Biochemist: The target is a bacterial addiction module toxin of the RelE/StbE family: MLEIELKKKFTKDLKKYILNQKIELEVFDLVVENLRNQIPLDKRFKDHALSGTYKGCRECHIKPDVLLVYRVKDNVLTLVRLGSHSELF

The starting nanobody, numbered sequentially along its chain, is: QVQLQESGGGLVQPGGSLRLSCAASGFQLILYDMSWVRQAPGEGREWVSTIENGGTRTYYADSVEGRFTIARDNVKNTLYLLMDSLKSDDTAVYYCARILFFAIRGNYLYWGQGTQVTVSS

In silico complex, binder last:
Amino acid sequence: MLEIELKKKFTKDLKKYILNQKIELEVFDLVVENLRNQIPLDKRFKDHALSGTYKGCRECHIKPDVLLVYRVKDNVLTLVRLGSHSELF
Amino acid sequence: QVQLQESGGGLVQPGGSLRLSCAASGFQLILYDMSWVRQAPGEGREWVSTIENGGTRTYYADSVEGRFTIARDNVKNTLYLLMDSLKSDDTAVYYCARILFFAIRGNYLYWGQGTQVTVSS
Repeated sequence: MLEIELKKKFTKDLKKYILNQKIELEVFDLVVENLRNQIPLDKRFKDHALSGTYKGCRECHIKPDVLLVYRVKDNVLTLVRLGSHSELF
Repeated sequence: QVQLQESGGGLVQPGGSLRLSCAASGFQLILYDMSWVRQAPGEGREWVSTIENGGTRTYYADSVEGRFTIARDNVKNTLYLLMDSLKSDDTAVYYCARILFFAIRGNYLYWGQGTQVTVSS
């Protein structure tokens, strides 16, 4: 089971999405539980590697326009960003 | 599904100490602001302490500041309340809660069944 780390920007992103009721927390919690336990995400989450600015990170879709950017390295799950495609790219 | 289970309460003399535990399942505690809340018999719920999501910043009600310490163990996914210098006024059922940090009316809280703390001479 991976250790978990949150980037400062991710913490702010999550607070914003919770406050504005733009995130389904049950789905988000499930995704993070699976990632921490290194369980492959269901295909519907469209998990894939990123390039460019986010090289070394992956993204998945909590829902179609709510993206979780994360990284797994050295037994640590790092949550990097949360947001829409336009907010993050 | 989200579940919270409090434990560690009991009977203690004034000046004594207790450590309360709150085991979480279905989510990672570090993701959310987490609080301890207490309720004495026949009274409303009183906020005790909060630990912010993602970090170690903590907040305390004036009535407990300097005596109580909130802590989180991310490996065990367990929230703690370390209570020192207990007084009779601390007698209550203690709940841990996943709260809306915006403090808006109609906010949703998840909490367990609580654990009884009784401080009596």

All structures and outcomes here are computed, not measured, with each effect drawn from a comparison of predicted interfaces.

What happens with arginine in place of the nanobody's Tyr32?

Structural biologist: It scores far below the starting design. Tyr32, in CDR1, rests against the target's Ile18, Leu25 and Asp29 and hydrogen-bonds to that aspartate. With arginine, no reliable binding pose emerges. Arginine could in principle pair with Asp29, but it probably cannot replace a ring lying against nonpolar helix residues.

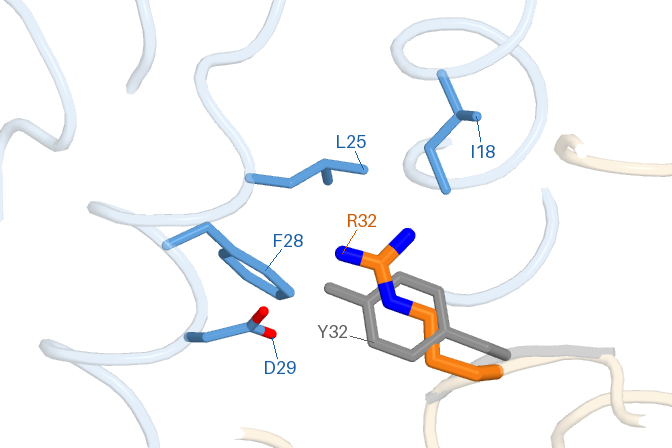
Arginine (orange) in place of Tyr32 (gray), overlaid on the earlier pose, with target Ile18, Leu25, Phe28 and Asp29 in blue. In every panel, a dashed line is a polar contact in that particular model; the discussion ignores those that don't recur across predictions.

Biochemist: And tryptophan in place of Ile30?

Structural biologist: The modelled interface deteriorates sharply. Ile30, also in CDR1, sits against Ile4 and Leu6 on a target strand, whereas the tryptophan variant cannot be placed with confidence. The indole may be too bulky for that spot.

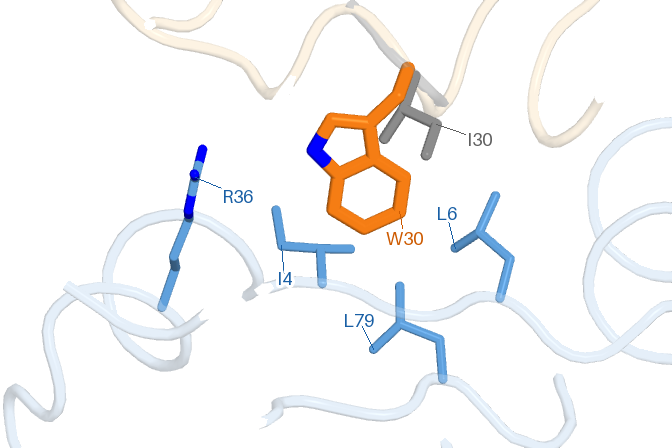
Tryptophan in place of Ile30, with target Ile4, Leu6, Arg36 and Leu79.

Biochemist: The next step puts leucine in place of Tyr32, arginine in place of Asp33 and tryptophan in place of Tyr110. How does it fare?

Structural biologist: It scores far below the current lead, which is still the starting design. Before the change, Asp33 only grazes the target's Lys15, and Tyr110 in CDR3 its Glu26. Afterward the whole pose is uncertain. Losing the packing and hydrogen bond of Tyr32 is a plausible cause, but the mutations cannot be separated.

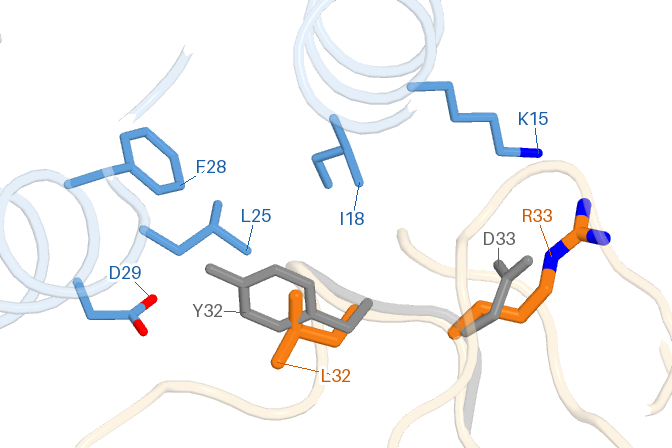
Leucine in place of Tyr32 and arginine in place of Asp33, overlaid on the earlier pose, with target Lys15, Ile18 and Asp29.

Biochemist: What about tyrosine in place of Gly26, valine in place of Leu31 and leucine in place of Phe102?

Structural biologist: That scores about level with the current lead, so it is not kept. Position 26 skims the target's Asp29 and Glu33 either way. Leu31 nestles among target Leu6, Leu14, Phe28 and Val32, of which valine retains only Phe28, and position 102 lets go of target Leu19. The binder's Gln28 also loses its hydrogen bond to target Glu33, while its Ile104 takes over from Tyr32 against target Ile18. The contacts don't explain why these losses cost so little.

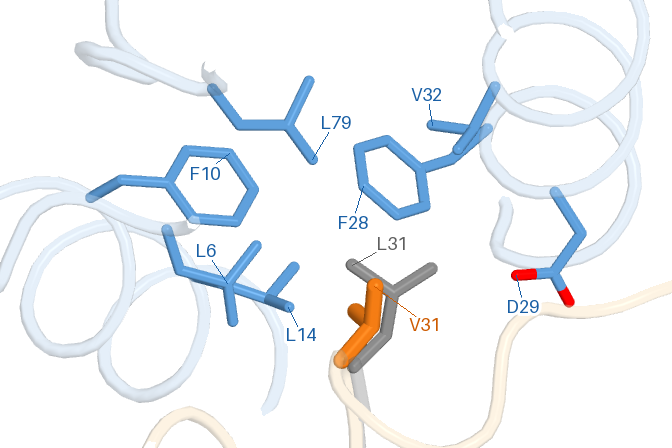
Valine in place of Leu31, with target Leu6, Phe10, Leu14, Phe28 and Val32.

Biochemist: And valine in place of Phe102, alone?

Structural biologist: The modelled interface holds roughly steady, and the current lead stays. This CDR3 position again gives up target Leu19, suggesting that the contact is dispensable. Elsewhere, the binder's Asp33 gains a salt bridge to target Lys15, and its Gln28 loses a hydrogen bond to target Arg36.

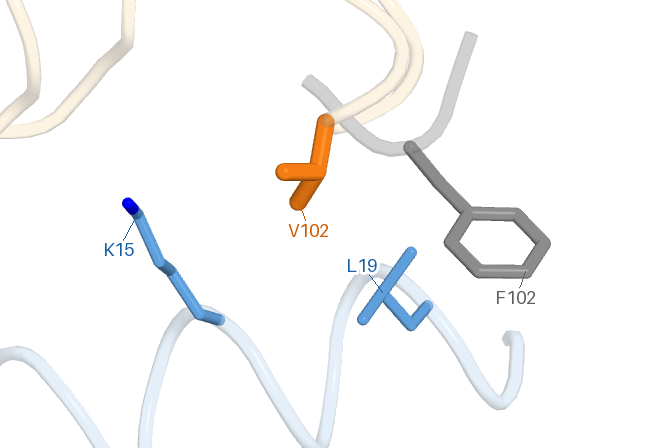
Valine in place of Phe102, with target Lys15 and Leu19.

Biochemist: How does methionine do in place of Ile30?

Structural biologist: It is computed to be unfavorable. Both side chains lie against the target's Ile4 and Leu6, so the contacts alone give no reason. Perhaps the stiffer, branched isoleucine fits the strand more snugly than flexible methionine.

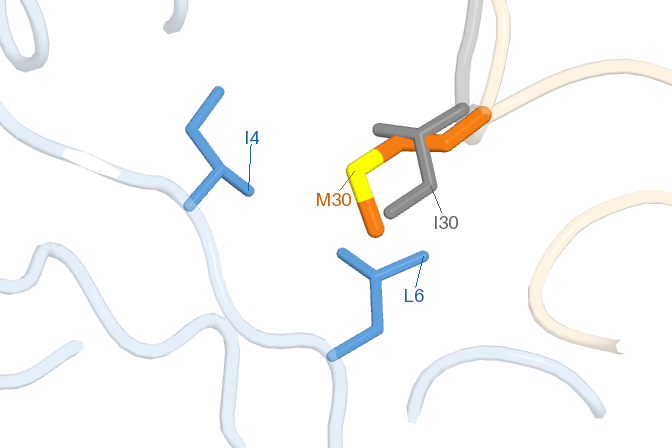
Methionine in place of Ile30, with target Ile4 and Leu6.

Biochemist: What does tryptophan do in place of Leu31?

Structural biologist: It scores far below the current lead. Leucine reaches into a hydrophobic patch formed by the target's strand residue Leu6 and helix residues Leu14, Phe28 and Val32. With tryptophan, the prediction finds no dependable arrangement. Since the smaller valine is tolerated, at least alongside other mutations, I infer a limit on size.

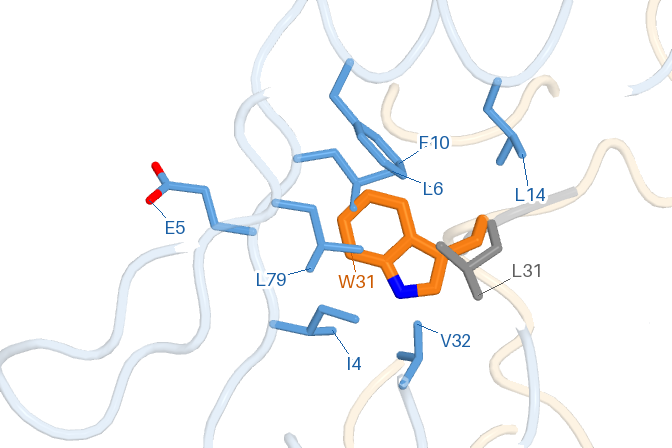
Tryptophan in place of Leu31, overlaid on the earlier pose, with target Leu6, Phe10, Leu14 and Val32.

Biochemist: And phenylalanine in place of Tyr32?

Structural biologist: The mutation is computed to be strongly unfavorable. Phenylalanine keeps the ring that meets target Ile18 and Leu25 but lacks the hydroxyl, and the pose becomes unreliable. That points to the hydrogen bond with target Asp29 as an important anchor.

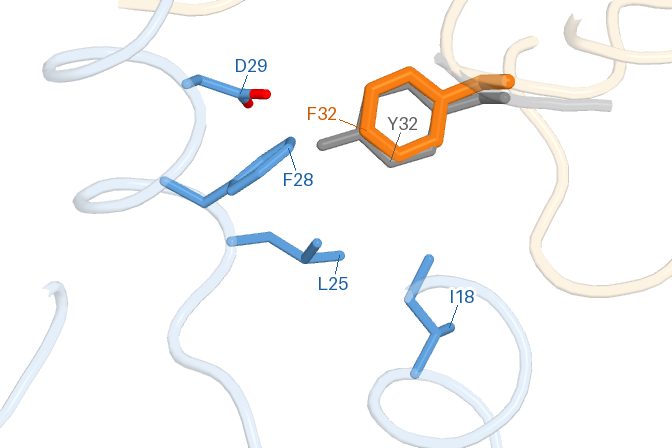
Phenylalanine in place of Tyr32, with target Ile18, Leu25, Phe28 and Asp29.

Biochemist: What comes of alanine in place of Gly26, histidine in place of Tyr32 and glycine in place of Asp33?

Structural biologist: The modelled interface deteriorates badly, leaving no trustworthy pose. Gly26 and Asp33 have only glancing contacts to lose, so suspicion falls on position 32, where the shorter histidine may not reach target Asp29 as tyrosine does. This step does not isolate that effect, though.

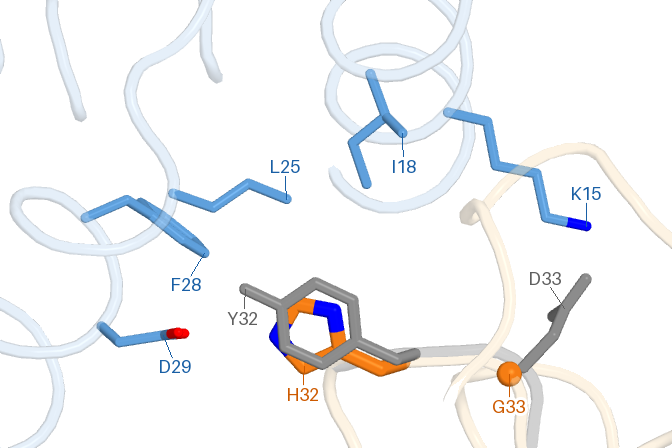
Histidine in place of Tyr32 and glycine in place of Asp33, overlaid on the earlier pose, with target Lys15, Ile18 and Asp29.

Biochemist: And asparagine in place of Gly26, arginine in place of Tyr32 and histidine in place of Phe102?

Structural biologist: Together they score far below the current lead. The complex is too uncertain to say what becomes of the old contacts with target Ile18, Leu19, Leu25 and Asp29. Arginine at 32 does similar damage alone, so it could account for the result, and its companions offer no rescue.

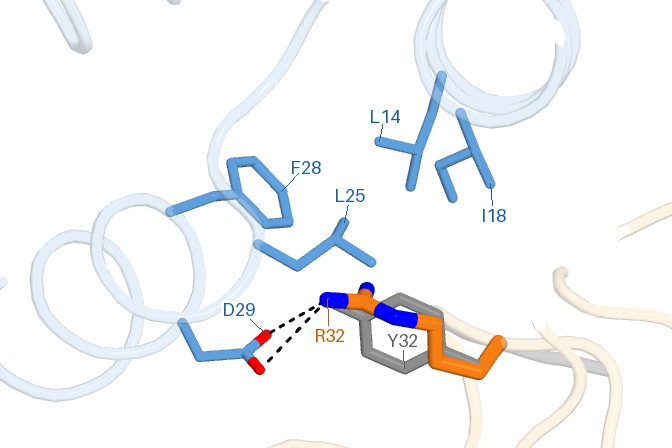
Arginine in place of Tyr32, with target Leu14, Ile18, Leu25, Phe28 and Asp29.

Biochemist: What about glycine in place of Phe102?

Structural biologist: The modelled interface improves, and this variant becomes the current lead. Phenylalanine leans on the target's Leu19, which glycine hardly reaches, so added contact is not the explanation. Valine also removes the ring but brings no gain. The loop may therefore benefit from glycine's backbone freedom, or from having no side chain here.

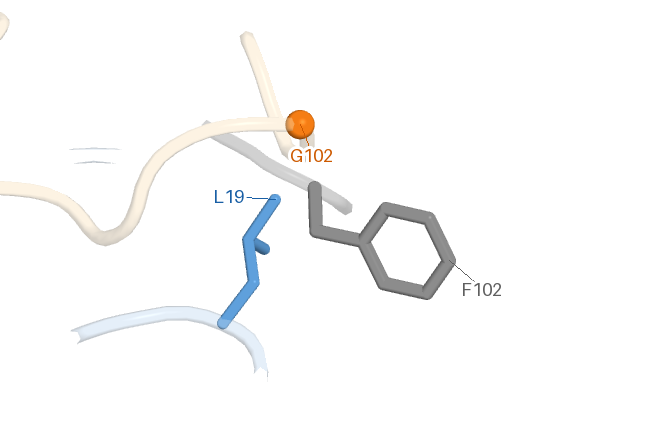
Glycine in place of Phe102, with target Leu19.

Biochemist: With Gly102 carried forward, how does aspartate do in place of Gly55?

Structural biologist: It is computed to be about neutral and is not retained. Neither residue makes lasting contact with the target from this CDR2 position, so the new charge presumably has little to act on.

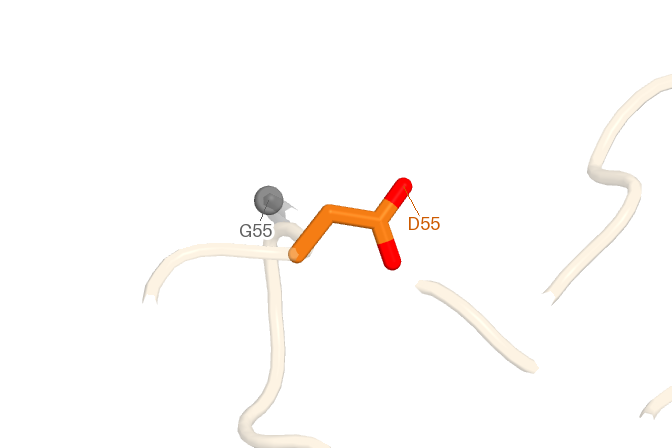
Aspartate in place of Gly55, with no target residue close enough to draw.

Biochemist: And alanine in place of Ile30?

Structural biologist: That scores far below the current lead. Isoleucine presses against the target's Ile4 and Leu6, while alanine only brushes them. A methyl group seems too short to cover this hydrophobic stretch of strand.

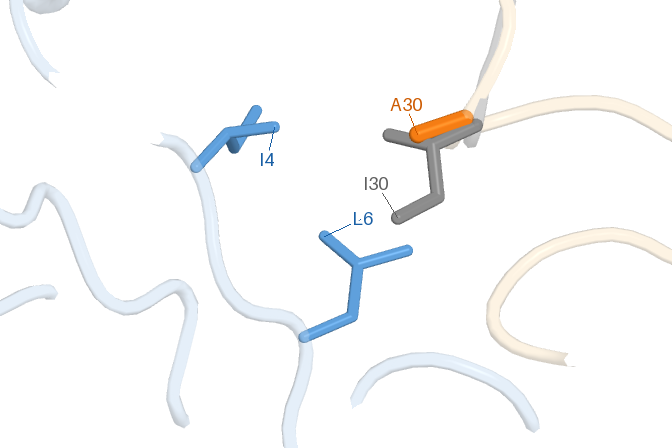
Alanine in place of Ile30, with target Ile4 and Leu6.

Biochemist: What happens with glycine in place of Thr56?

Structural biologist: It scores about the same, so the current lead keeps threonine. Like its CDR2 neighbor, this position has no consistent contact with the target before or after, which probably explains the indifference.

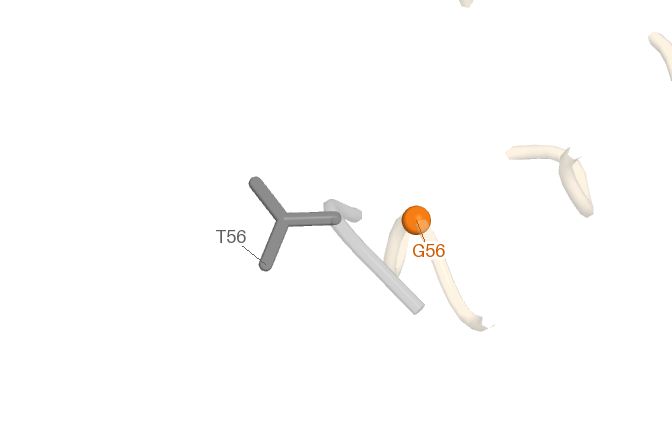
Glycine in place of Thr56, with no target residue near enough to show.

Biochemist: How about lysine in place of Ile30?

Structural biologist: It is computed to be highly unfavorable. The packing against target Ile4 and Leu6 gives way to an ill-defined pose. Burying a charge against those nonpolar side chains would likely mean shedding water with little in return.

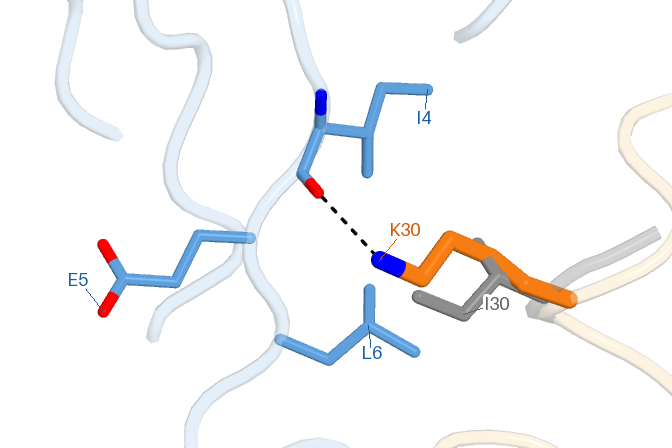
Lysine in place of Ile30, with target Ile4, Glu5 and Leu6.

Biochemist: And serine in place of Asn53?

Structural biologist: This scores above the current lead and replaces it. By this stage Asn53, in CDR2, only skims Thr11 and Lys15 on a target helix, and serine does the same. The contacts don't reveal the cause, though a smaller polar group may sit more easily at this edge.

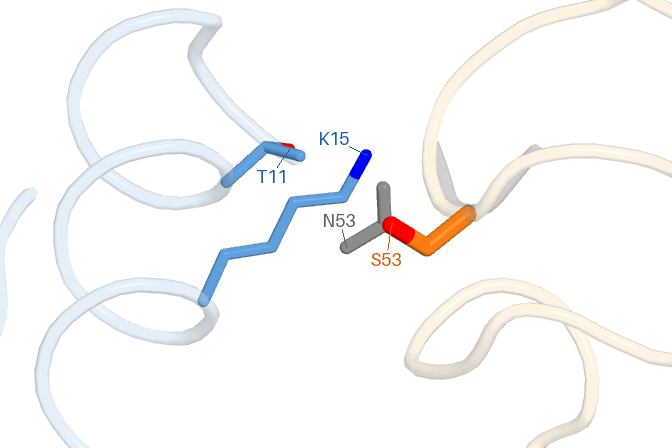
Serine in place of Asn53, with target Thr11 and Lys15.

Biochemist: With Ser53 and Gly102 both kept, what does aspartate do in place of Gln28?

Structural biologist: The modelled interface deteriorates greatly. Gln28, in CDR1, lies against target Ile4 and Arg36 and hydrogen-bonds to target Glu33. Aspartate keeps the packing and forms a salt bridge with Arg36, but the bond to Glu33 goes, and the binder's Leu31 loses touch with target Phe10 and Leu14. A carboxylate cannot donate that hydrogen bond and may be repelled by the glutamate, shifting the loop. A new salt bridge need not repay such losses.

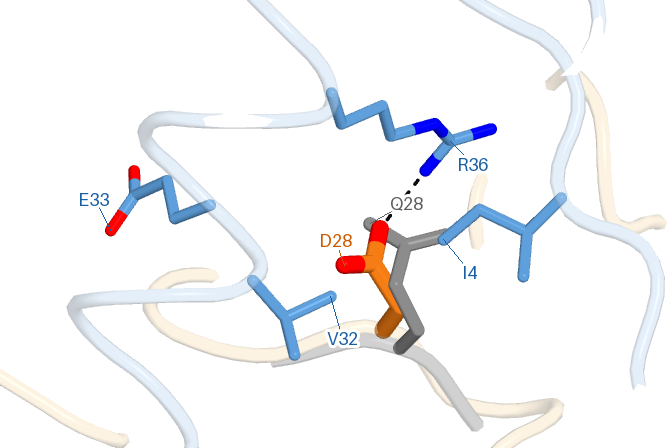
Aspartate in place of Gln28, with target Ile4, Val32, Glu33 and Arg36.

Biochemist: What about aspartate in place of Gly55, proline in place of Phe101 and aspartate in place of Leu109?

Structural biologist: The combination is computed to be favorable and becomes the current lead. In CDR3, Phe101 rests on target Leu19, whereas proline settles against Lys15 and Ile18 of that helix. Position 109 gives up a faint contact with target Leu25, and position 55 still has no stable partner. The framework's Val75 also gains a backbone hydrogen bond to target Arg36. Aspartate at 55 is neutral alone in an earlier step, so the CDR3 mutations are the likelier source, perhaps through proline stiffening the loop, but neither can be credited individually.

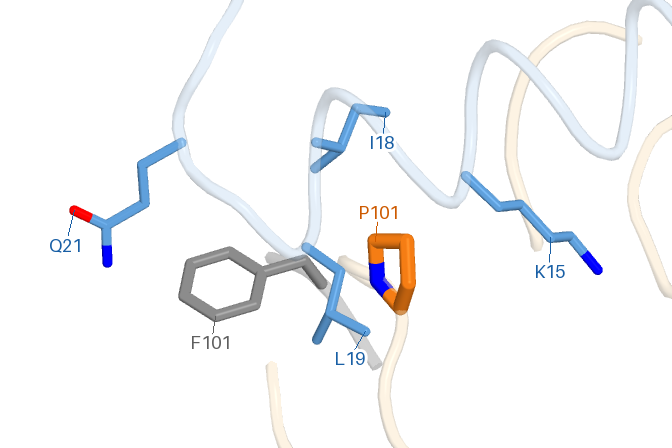
Proline in place of Phe101, with target Lys15, Ile18, Leu19 and Gln21.

Biochemist: Which design is best overall?

Structural biologist: That one, carrying Ser53, Asp55, Pro101, Gly102 and Asp109. It scores far above the start, and its interface is predicted with confidence. Its sequence is: QVQLQESGGGLVQPGGSLRLSCAASGFQLILYDMSWVRQAPGEGREWVSTIESGDTRTYYADSVEGRFTIARDNVKNTLYLLMDSLKSDDTAVYYCARILPGAIRGNYDYWGQGTQVTVSS

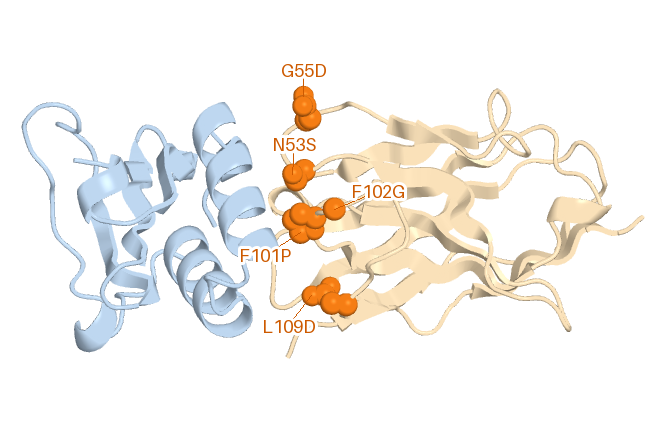
The whole final complex, with the target pale blue, the binder pale orange and side chains that differ from the start as orange spheres.

Biochemist: So what does this target want from a binder?

Structural biologist: The predictions favor an interface built around CDR1. They prefer isoleucine at 30 against the target's Ile4 and Leu6, and a moderately sized aliphatic residue at 31, where leucine meets target Leu6, Phe10, Leu14, Phe28 and Val32. They want tyrosine at 32, with its ring on target Ile18 and Leu25 and its hydroxyl available to Asp29, and the neutral amide of Gln28 bonding to target Glu33 and Arg36.

Around that core, the binder's Phe27 lies against target Asp29, its Arg98 and Asp33 form salt bridges with target Asp29 and Lys15 respectively, and its Asn74 and Val75 make backbone hydrogen bonds to target Arg36. None of those positions is varied alone. At the edges, the predictions favor serine at 53, glycine at 102 and, as a group, Pro101 with Asp55 and Asp109.

They disfavor tryptophan at 30 or 31, a tiny, flexible or positively charged side chain at 30, aspartate at 28, and every variant tried that gives up Tyr32.